# Tuning a minibinder against a helix-turn-helix regulator

The starting design is a 77-residue minibinder with four helices, and its target is a helix-turn-helix transcriptional regulator from Streptosporangiales.

Target sequence: MLRALGHPVRLGIMRRLAARPETCACDFSDVFGLKQPTISQHLKVLREADLVTTRRRGNQICYSVHPDAILELTDTLGALAARPADATSRSGRTSGPGALDRVDRP

Starting binder sequence: PSSSARYRALIERLEEKMPRFRRALERLLSGGDPEEFINNLEEFFEEAERNGFSDDSPEYILLTGLGIAVMEMKARS

Computed backbone of the complex, before any changes:
């Protein structure tokens, strides 16, 4: 995994977090050989995108993969992969065949 | 709206603007090798830049999340 510019660093951060329970801010500088403000900016972008979550540990901020975001991305991919082979064009999200057997008798 | 609806919309926007990404995603969803998708991630980031997505746009960041999600799909299969 490279770390020339922004996206290789962010992908590298996410791969490291996926392989460990958490990683604290000071450890990122050692792993990636980057200055602290650069690492902090990438972590901020990832946190604002809900890809990571934070926990305070004394004077450090420690990061983990945000499990809800990754699970929802995985579920979204699974739903797209489960499209029927005969489904041709499905773009609406409205009534269509999704009647759900709603019983109109409360 | 749910996060799944937002992710789907972002994926659709990437597909519309980035034909190489779109074709690679279709191969993955049709049972293609997840490792092939992962190996092409750098190409997708370059395609996103060429199509005007900034480094910190939601679409660009989603590529990172997709990469991790596909890696998890591979680990489960």
């Amino acid at each position: 995994m490279l770390r020339a510019l922004g996206h290789p660093v962010r992908l590298g951060i996410m791969r490291r977090l996926a392989a460990r329970p958490e990683t604290c801010a000071c450890d990122f500088s050692d792993v990636f050989g980057l200055k602290q403000p650069t690492i902090s900016q990438h972590l901020k972008v990832l946190r604002e995108a809900d890809l990571v979550t934070t926990r305070r540990r004394g004077n450090q901020i420690c990061y983990s993969v945000h499990p809800d975001a990754i699970l929802e991305l995985t579920d979204t991919l699974g739903a797209l992969a489960a499209r029927p082979a005969d489904a041709t064009s499905r773009s609406g999200r409205t009534s269509g065949p999704g009647a759900l057997d709603r019983v109109d008798r409360p | 709206p749910s996060s799944s609806a937002r992710y789907r919309a972002l994926i659709e926007r990437l597909e519309e603007k980035m034909p190489r990404f779109r074709r690679a995603l279709e191969r993955l969803l049709s049972g293609g090798d997840p490792e092939e998708f992962i190996n092409n991630l750098e190409e997708f980031f370059e395609e996103a830049e060429r199509n005007g997505f900034s480094d910190d746009s939601p679409e660009y960041i989603l590529l990172t999340g997709l990469g991790i999600a596909v890696m998890e799909m591979k680990a489960r299969s």

The binder's fourth helix lies along a largely hydrophobic surface that includes the target's L11, M14, I70, L73 and L77. On one side, binder helices 1 and 2 meet the target helix running through E72 and L80. On the other, the binder's F45, D55 and Y60 gather around target H7 and R10.

However plausible they look, the structures and binding effects here are computed, not measured. Each variant is compared with the parent, meaning the best design so far.

## M to F at position 73

The binder's M73, on helix 4, only grazes target T74 and L77. With phenylalanine here, predicted binding is reduced. The ring finds no steady partner and the binder shifts, losing hydrogen bonds to target H7 and R10. A rigid ring may fit this spot less easily than flexible methionine.

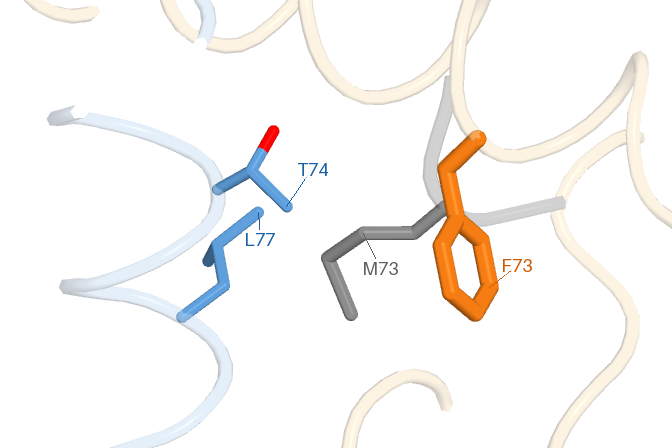
M to F at position 73, with the old side chain in gray, the new one in orange, and target T74 and L77 in blue. In every panel, a dashed line is a polar contact in that particular model; the description keeps to bonds found in a majority of the models.

## L to H at position 25, L to V at position 29

On binder helix 2, L25 brushes target L77, while L29 rests against L77, L80 and A81. Predicted binding is sharply reduced, and no reliable bound arrangement emerges. A polar histidine and a shorter valine could each weaken this hydrophobic cluster.

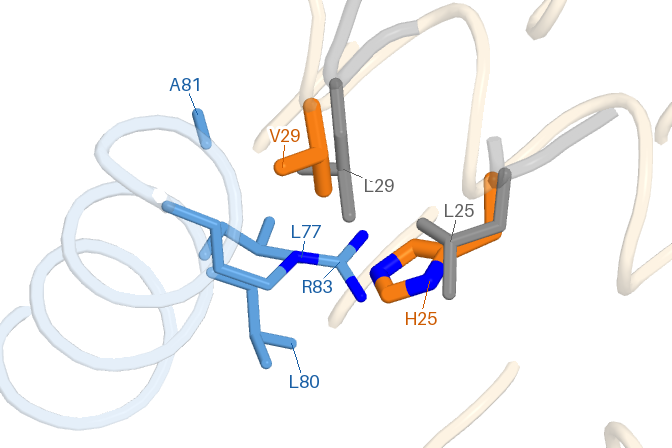
L to H at position 25 and L to V at position 29, overlaid on the parent's pose beside target L77, L80 and A81.

## L to Y at position 66

The binder's L66 sits against target L77. Tyrosine greatly reduces predicted binding, leaving the binder's placement uncertain. The space probably suits a leucine better than a large ring with a polar tip.

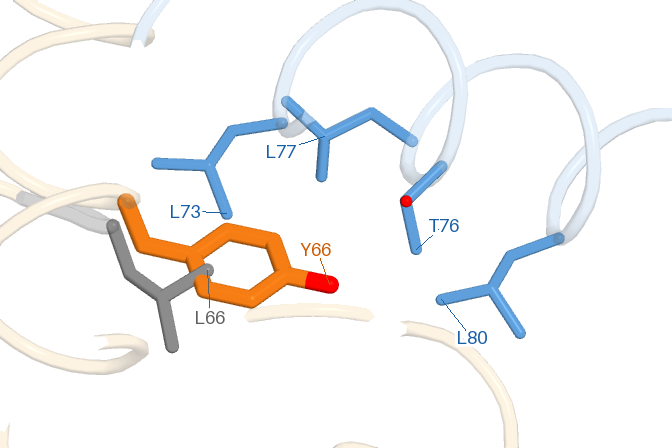
L to Y at position 66, with target L73, T76, L77 and L80.

## S to Y at position 3

Near the binder's N-terminus, S3 hydrogen-bonds to target E72. The mutation reduces predicted binding. Tyrosine leans on that glutamate without the hydrogen bond, but binder S4 forms one in its place, so the contacts do not clearly explain the loss.

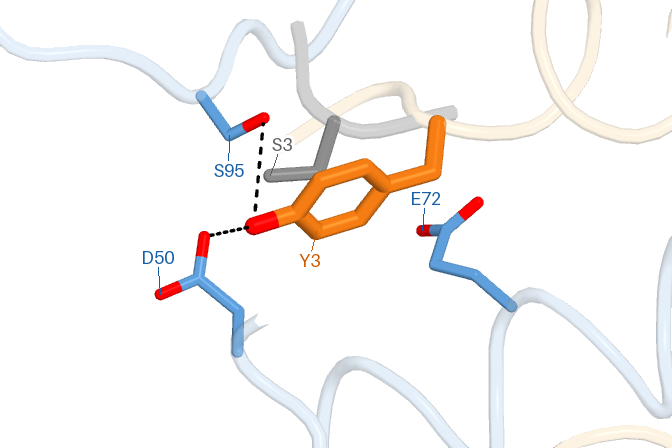
S to Y at position 3, with target D50, E72 and S95.

## A to G at position 69, M to R at position 71

The binder's A69 lightly touches target I70, L73, T74 and L77, and its M71 lies against target R15. Predicted binding is reduced for the pair. The new arginine puts a positive charge near R15, which likely repels it, and glycine may also loosen helix 4.

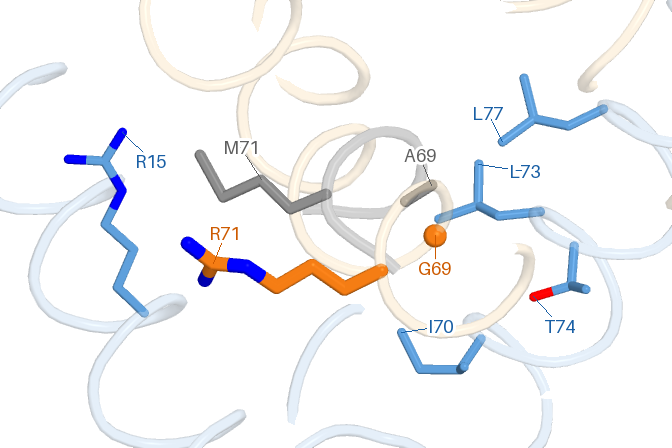
A to G at position 69 and M to R at position 71, with target R15, I70, L73, T74 and L77.

## G to M at position 65

With no side chain, the binder's G65 makes only faint contact with target L51, I70 and L73. Methionine leaves predicted binding much reduced. It does press against target L51, A69 and L73, but binder T64 loses target M14. The added bulk probably keeps helix 4 from seating closely.

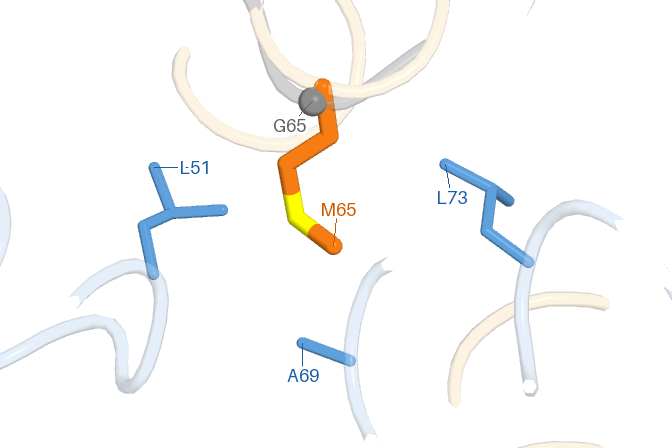
G to M at position 65, with target L51, A69 and L73.

## S to N at position 4, L to I at position 29

Binder S4 skims target E72 and T76, and binder L29 covers L77, L80 and A81. Predicted binding is essentially unchanged, so the parent stays. Asparagine hydrogen-bonds to T76, while isoleucine keeps L80 and A81 but loses L77. The effects may cancel, or both may be small.

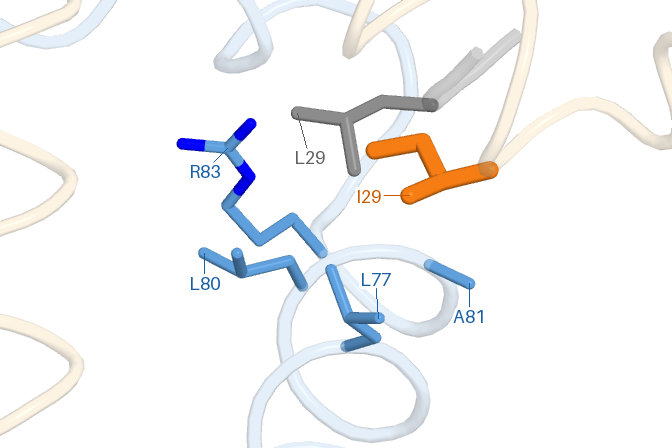
L to I at position 29, with target L77, L80, A81 and R83.

## T to I at position 64

On binder helix 4, T64 contacts target L11 and M14. Isoleucine leaves predicted binding about the same and is not kept. It reaches target M14 and L46, while hydrogen bonds to target H7 and R10 disappear, suggesting an even trade of polar contacts for packing.

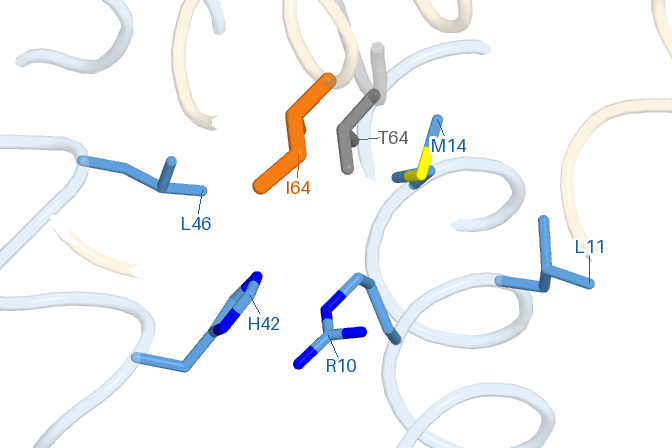
T to I at position 64, with target L11, M14 and L46.

## Y to R at position 7, E to W at position 72

The binder's Y7 lies against target E72 and L73, while the binder's own E72 just reaches target I70. Predicted binding is improved, and this variant becomes the parent.

R7 keeps the tyrosine's neighbors and adds a salt bridge to target E72, and W72 settles onto target I70. The binder also shifts, bringing helix 3 against target H7, R10 and L11 while giving up some hydrogen bonds. Both mutations make chemical sense, one pairing opposite charges and the other matching nonpolar surfaces, but their contributions cannot be separated.

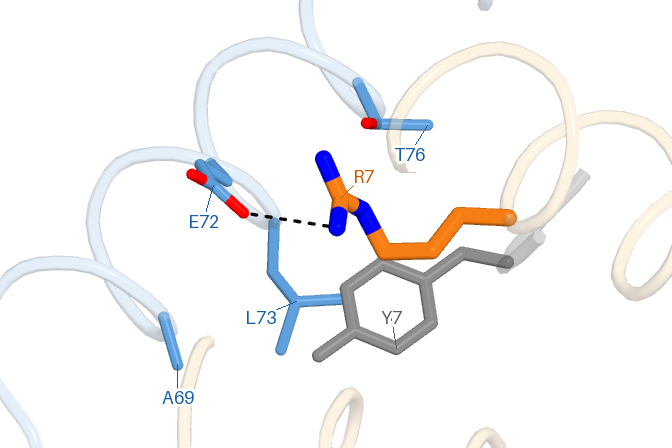
Y to R at position 7, with target A69, E72, L73 and T76.

## R to E at position 8, L to Q at position 41

In the new parent, binder R8 grazes target T76, A79 and L80, and binder L41 rests on target L11. These mutations reduce predicted binding severely, with no dependable model of the complex. Glutamine may spoil the leucine pairing, and the reversed charge at position 8 could also contribute.

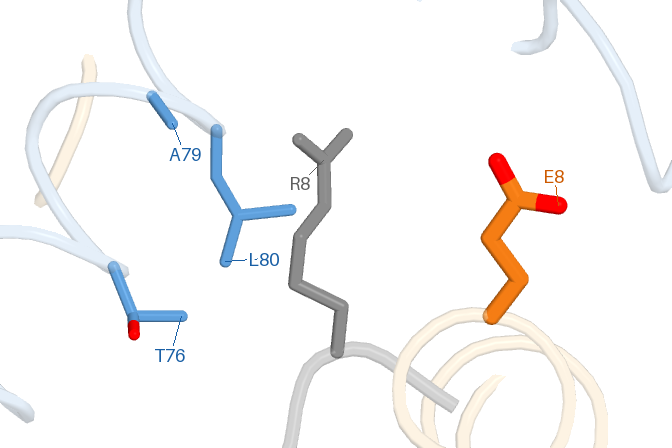
R to E at position 8, overlaid on the parent's pose beside target T76, A79 and L80.

## E to Q at position 15, Y to D at position 60

The binder's E15 forms a salt bridge with target R83, and its Y60 hydrogen-bonds to target R10. Predicted binding is greatly reduced, and the binder cannot be placed with confidence. Glutamine removes the bridge's negative charge and aspartate lacks tyrosine's reach, so either could be responsible.

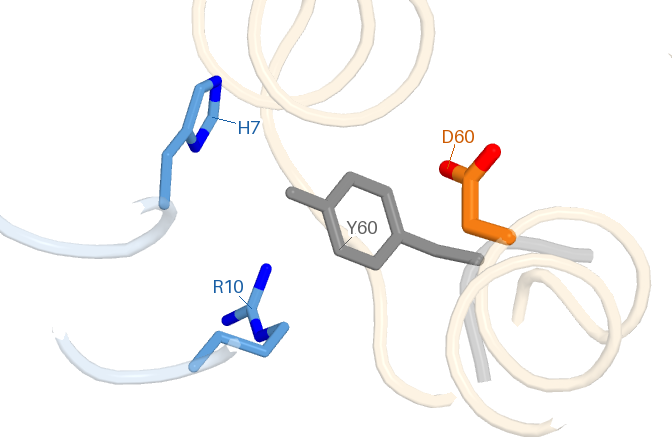
Y to D at position 60, overlaid on the parent's pose beside target H7 and R10.

## E to D at position 15

This mutation shortens binder E15, the partner of target R83, by one carbon while keeping its charge. The result is a large reduction in predicted binding, without a trustworthy pose. Charge alone seems insufficient: aspartate may fall short of R83, and it is also less favorable in a helix.

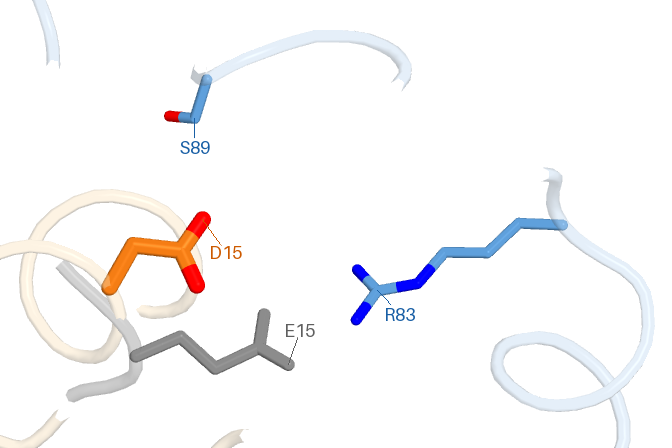
E to D at position 15, overlaid on the parent's pose beside target R83 and S89.

## F to Y at position 45

On binder helix 3, F45 nestles among target H7, R10 and M14. Adding a hydroxyl reduces predicted binding. Tyrosine retains only H7, and binder Y60 loses its hydrogen bond to R10, though other contacts appear. The polar tip is probably hard to accommodate where the plain ring sits.

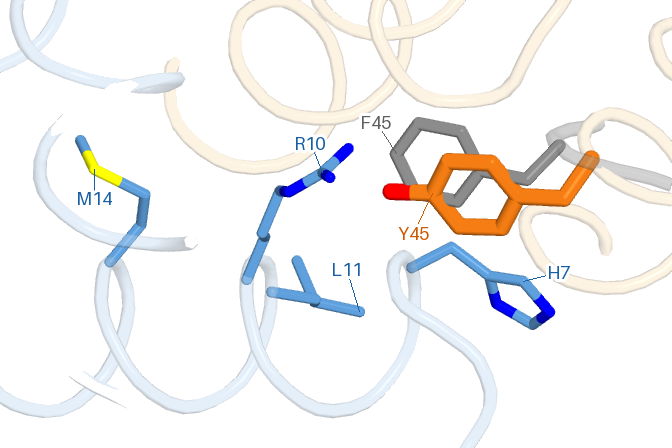
F to Y at position 45, with target H7, R10, L11 and M14.

## R to M at position 8

Binder R8 has only glancing contact with target T76, A79 and L80. Methionine improves predicted binding and is carried forward. It lies against target L80 and R83, and elsewhere binder E49 gains a hydrogen bond to target H7. A flexible nonpolar chain likely suits L80, and it avoids a positive charge near R83.

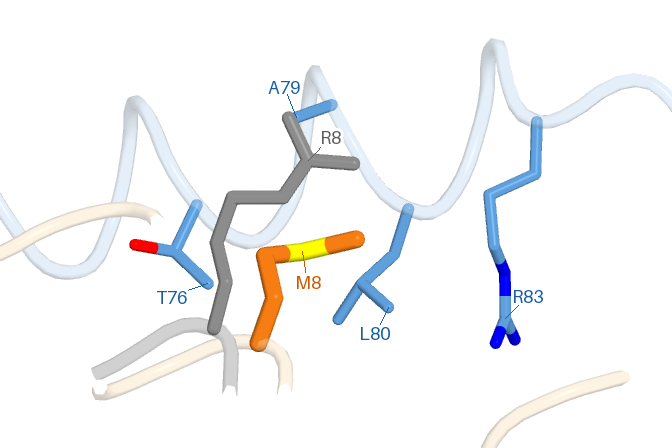
R to M at position 8, with target T76, A79, L80 and R83.

## D to E at position 56, I to L at position 68

D56, in a binder loop, has no lasting contact with the target, whereas binder I68 sits on target M14 and V65. Together the mutations improve predicted binding, and both join the parent.

L68 adds target I70, and binder W72 now reaches V65, while E56 still has no steady partner. Leucine's different branching may fit this hydrophobic patch better, although an indirect effect from the loop cannot be excluded.

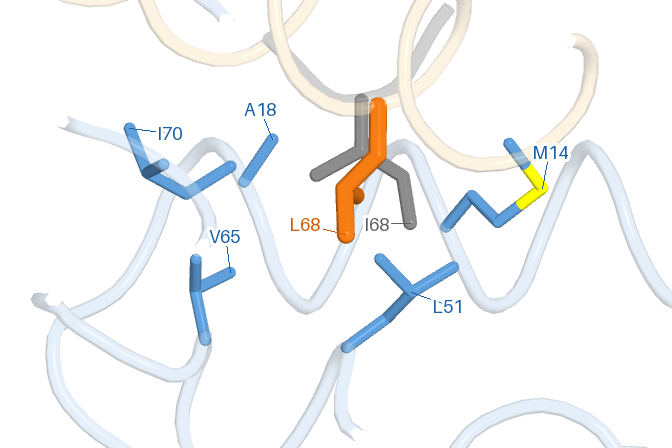
I to L at position 68, with target M14, V65 and I70.

## M to R at position 8, L to I at position 68

Binder M8 touches target L80, and binder L68 touches M14, V65 and I70. When both revert to their starting residues, predicted binding is reduced. Each keeps the same partners, so those contacts explain little. Binder R7 does lose a hydrogen bond to target T76, and binder F45 leaves target L11, hinting at a subtly different fit.

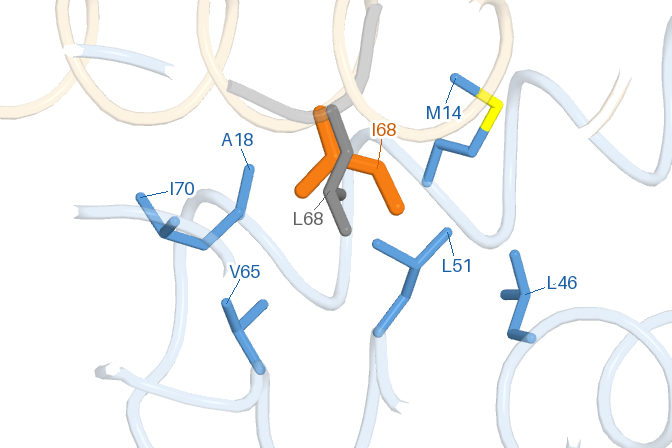
L to I at position 68, with target M14, L46, V65 and I70.

## L to V at position 25, L to F at position 68

The binder's L25 is at the fringe of target L77 and L80, and its L68 occupies the patch formed by M14, V65 and I70. Predicted binding is strongly reduced.

Valine contacts L80, and phenylalanine spreads to target L17, A18 and L73 while leaving I70. Polar links to target H7, R10 and T76 are lost. The larger ring may push the interface out of register, though valine could also disturb the binder's own packing.

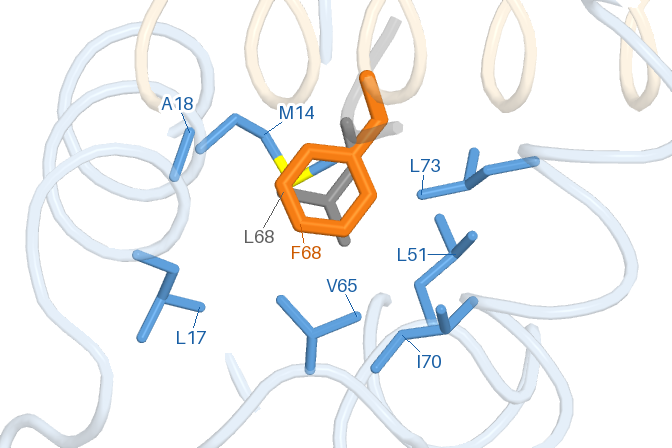
L to F at position 68, with target M14, L17, A18, V65, I70 and L73.

## R to Y at position 7, L to I at position 68

Binder R7 makes a salt bridge with target E72 and a hydrogen bond to T76, while binder L68 meets M14, V65 and I70. This pair of reversions reduces predicted binding. Tyrosine lies against target E72, L73 and T76 without either polar link, and isoleucine loses I70. Either loss could account for the result.

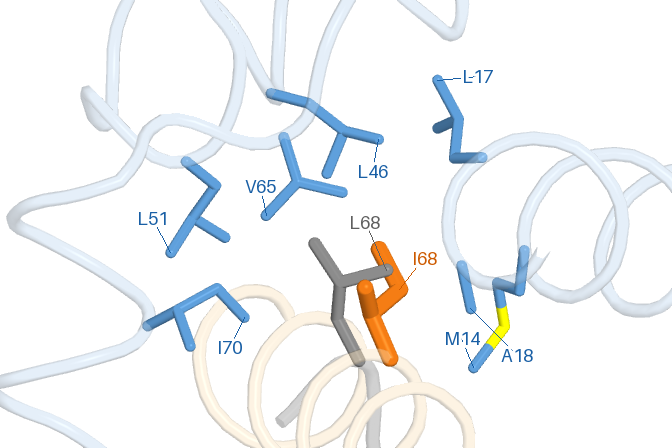
L to I at position 68, with target M14, L17, V65 and I70.

## The final design

The best design carries Y to R at position 7, R to M at position 8, D to E at position 56, I to L at position 68 and E to W at position 72. Its predicted binding is greatly improved over the start, and its interface is modelled with confidence.

Final binder sequence: PSSSARRMALIERLEEKMPRFRRALERLLSGGDPEEFINNLEEFFEEAERNGFSDESPEYILLTGLGLAVMWMKARS

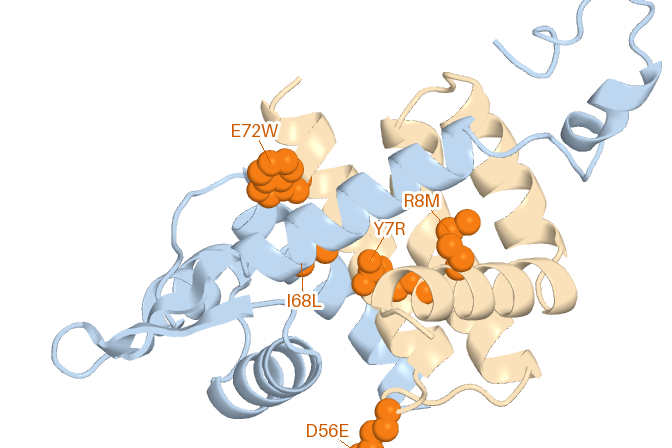
The final complex, with the target in pale blue, the binder in pale orange and the side chains that differ from the start as orange spheres.

## What this target wants from a binder

The predictions favor a hydrophobic center built from side chains of well-matched size. The binder's L68 and W72 cover target V65 and I70, with L68 also reaching M14. Binder M8, L29 and L66 cover the stretch around target L77 and L80, and binder L41 and F45 meet target L11.

Around that center, the predictions favor long, charged side chains facing opposite charges. Binder R7 pairs with target E72, and binder E15 with target R83, where aspartate is a poor substitute. Binder E35 and D55 also pair with target R15 and R10, respectively, though neither is varied here.

The predictions argue against bulk at binder position 65, tyrosine at 3, 45 or 66, and phenylalanine at 73. Less certainly, since the evidence comes from paired mutations, they disfavor phenylalanine at 68, polar residues at 25 and 41, and a positive charge at 71 beside target R15. Touching more of the target is no guarantee of better predicted binding, because a side chain must also leave the rest of the interface well seated.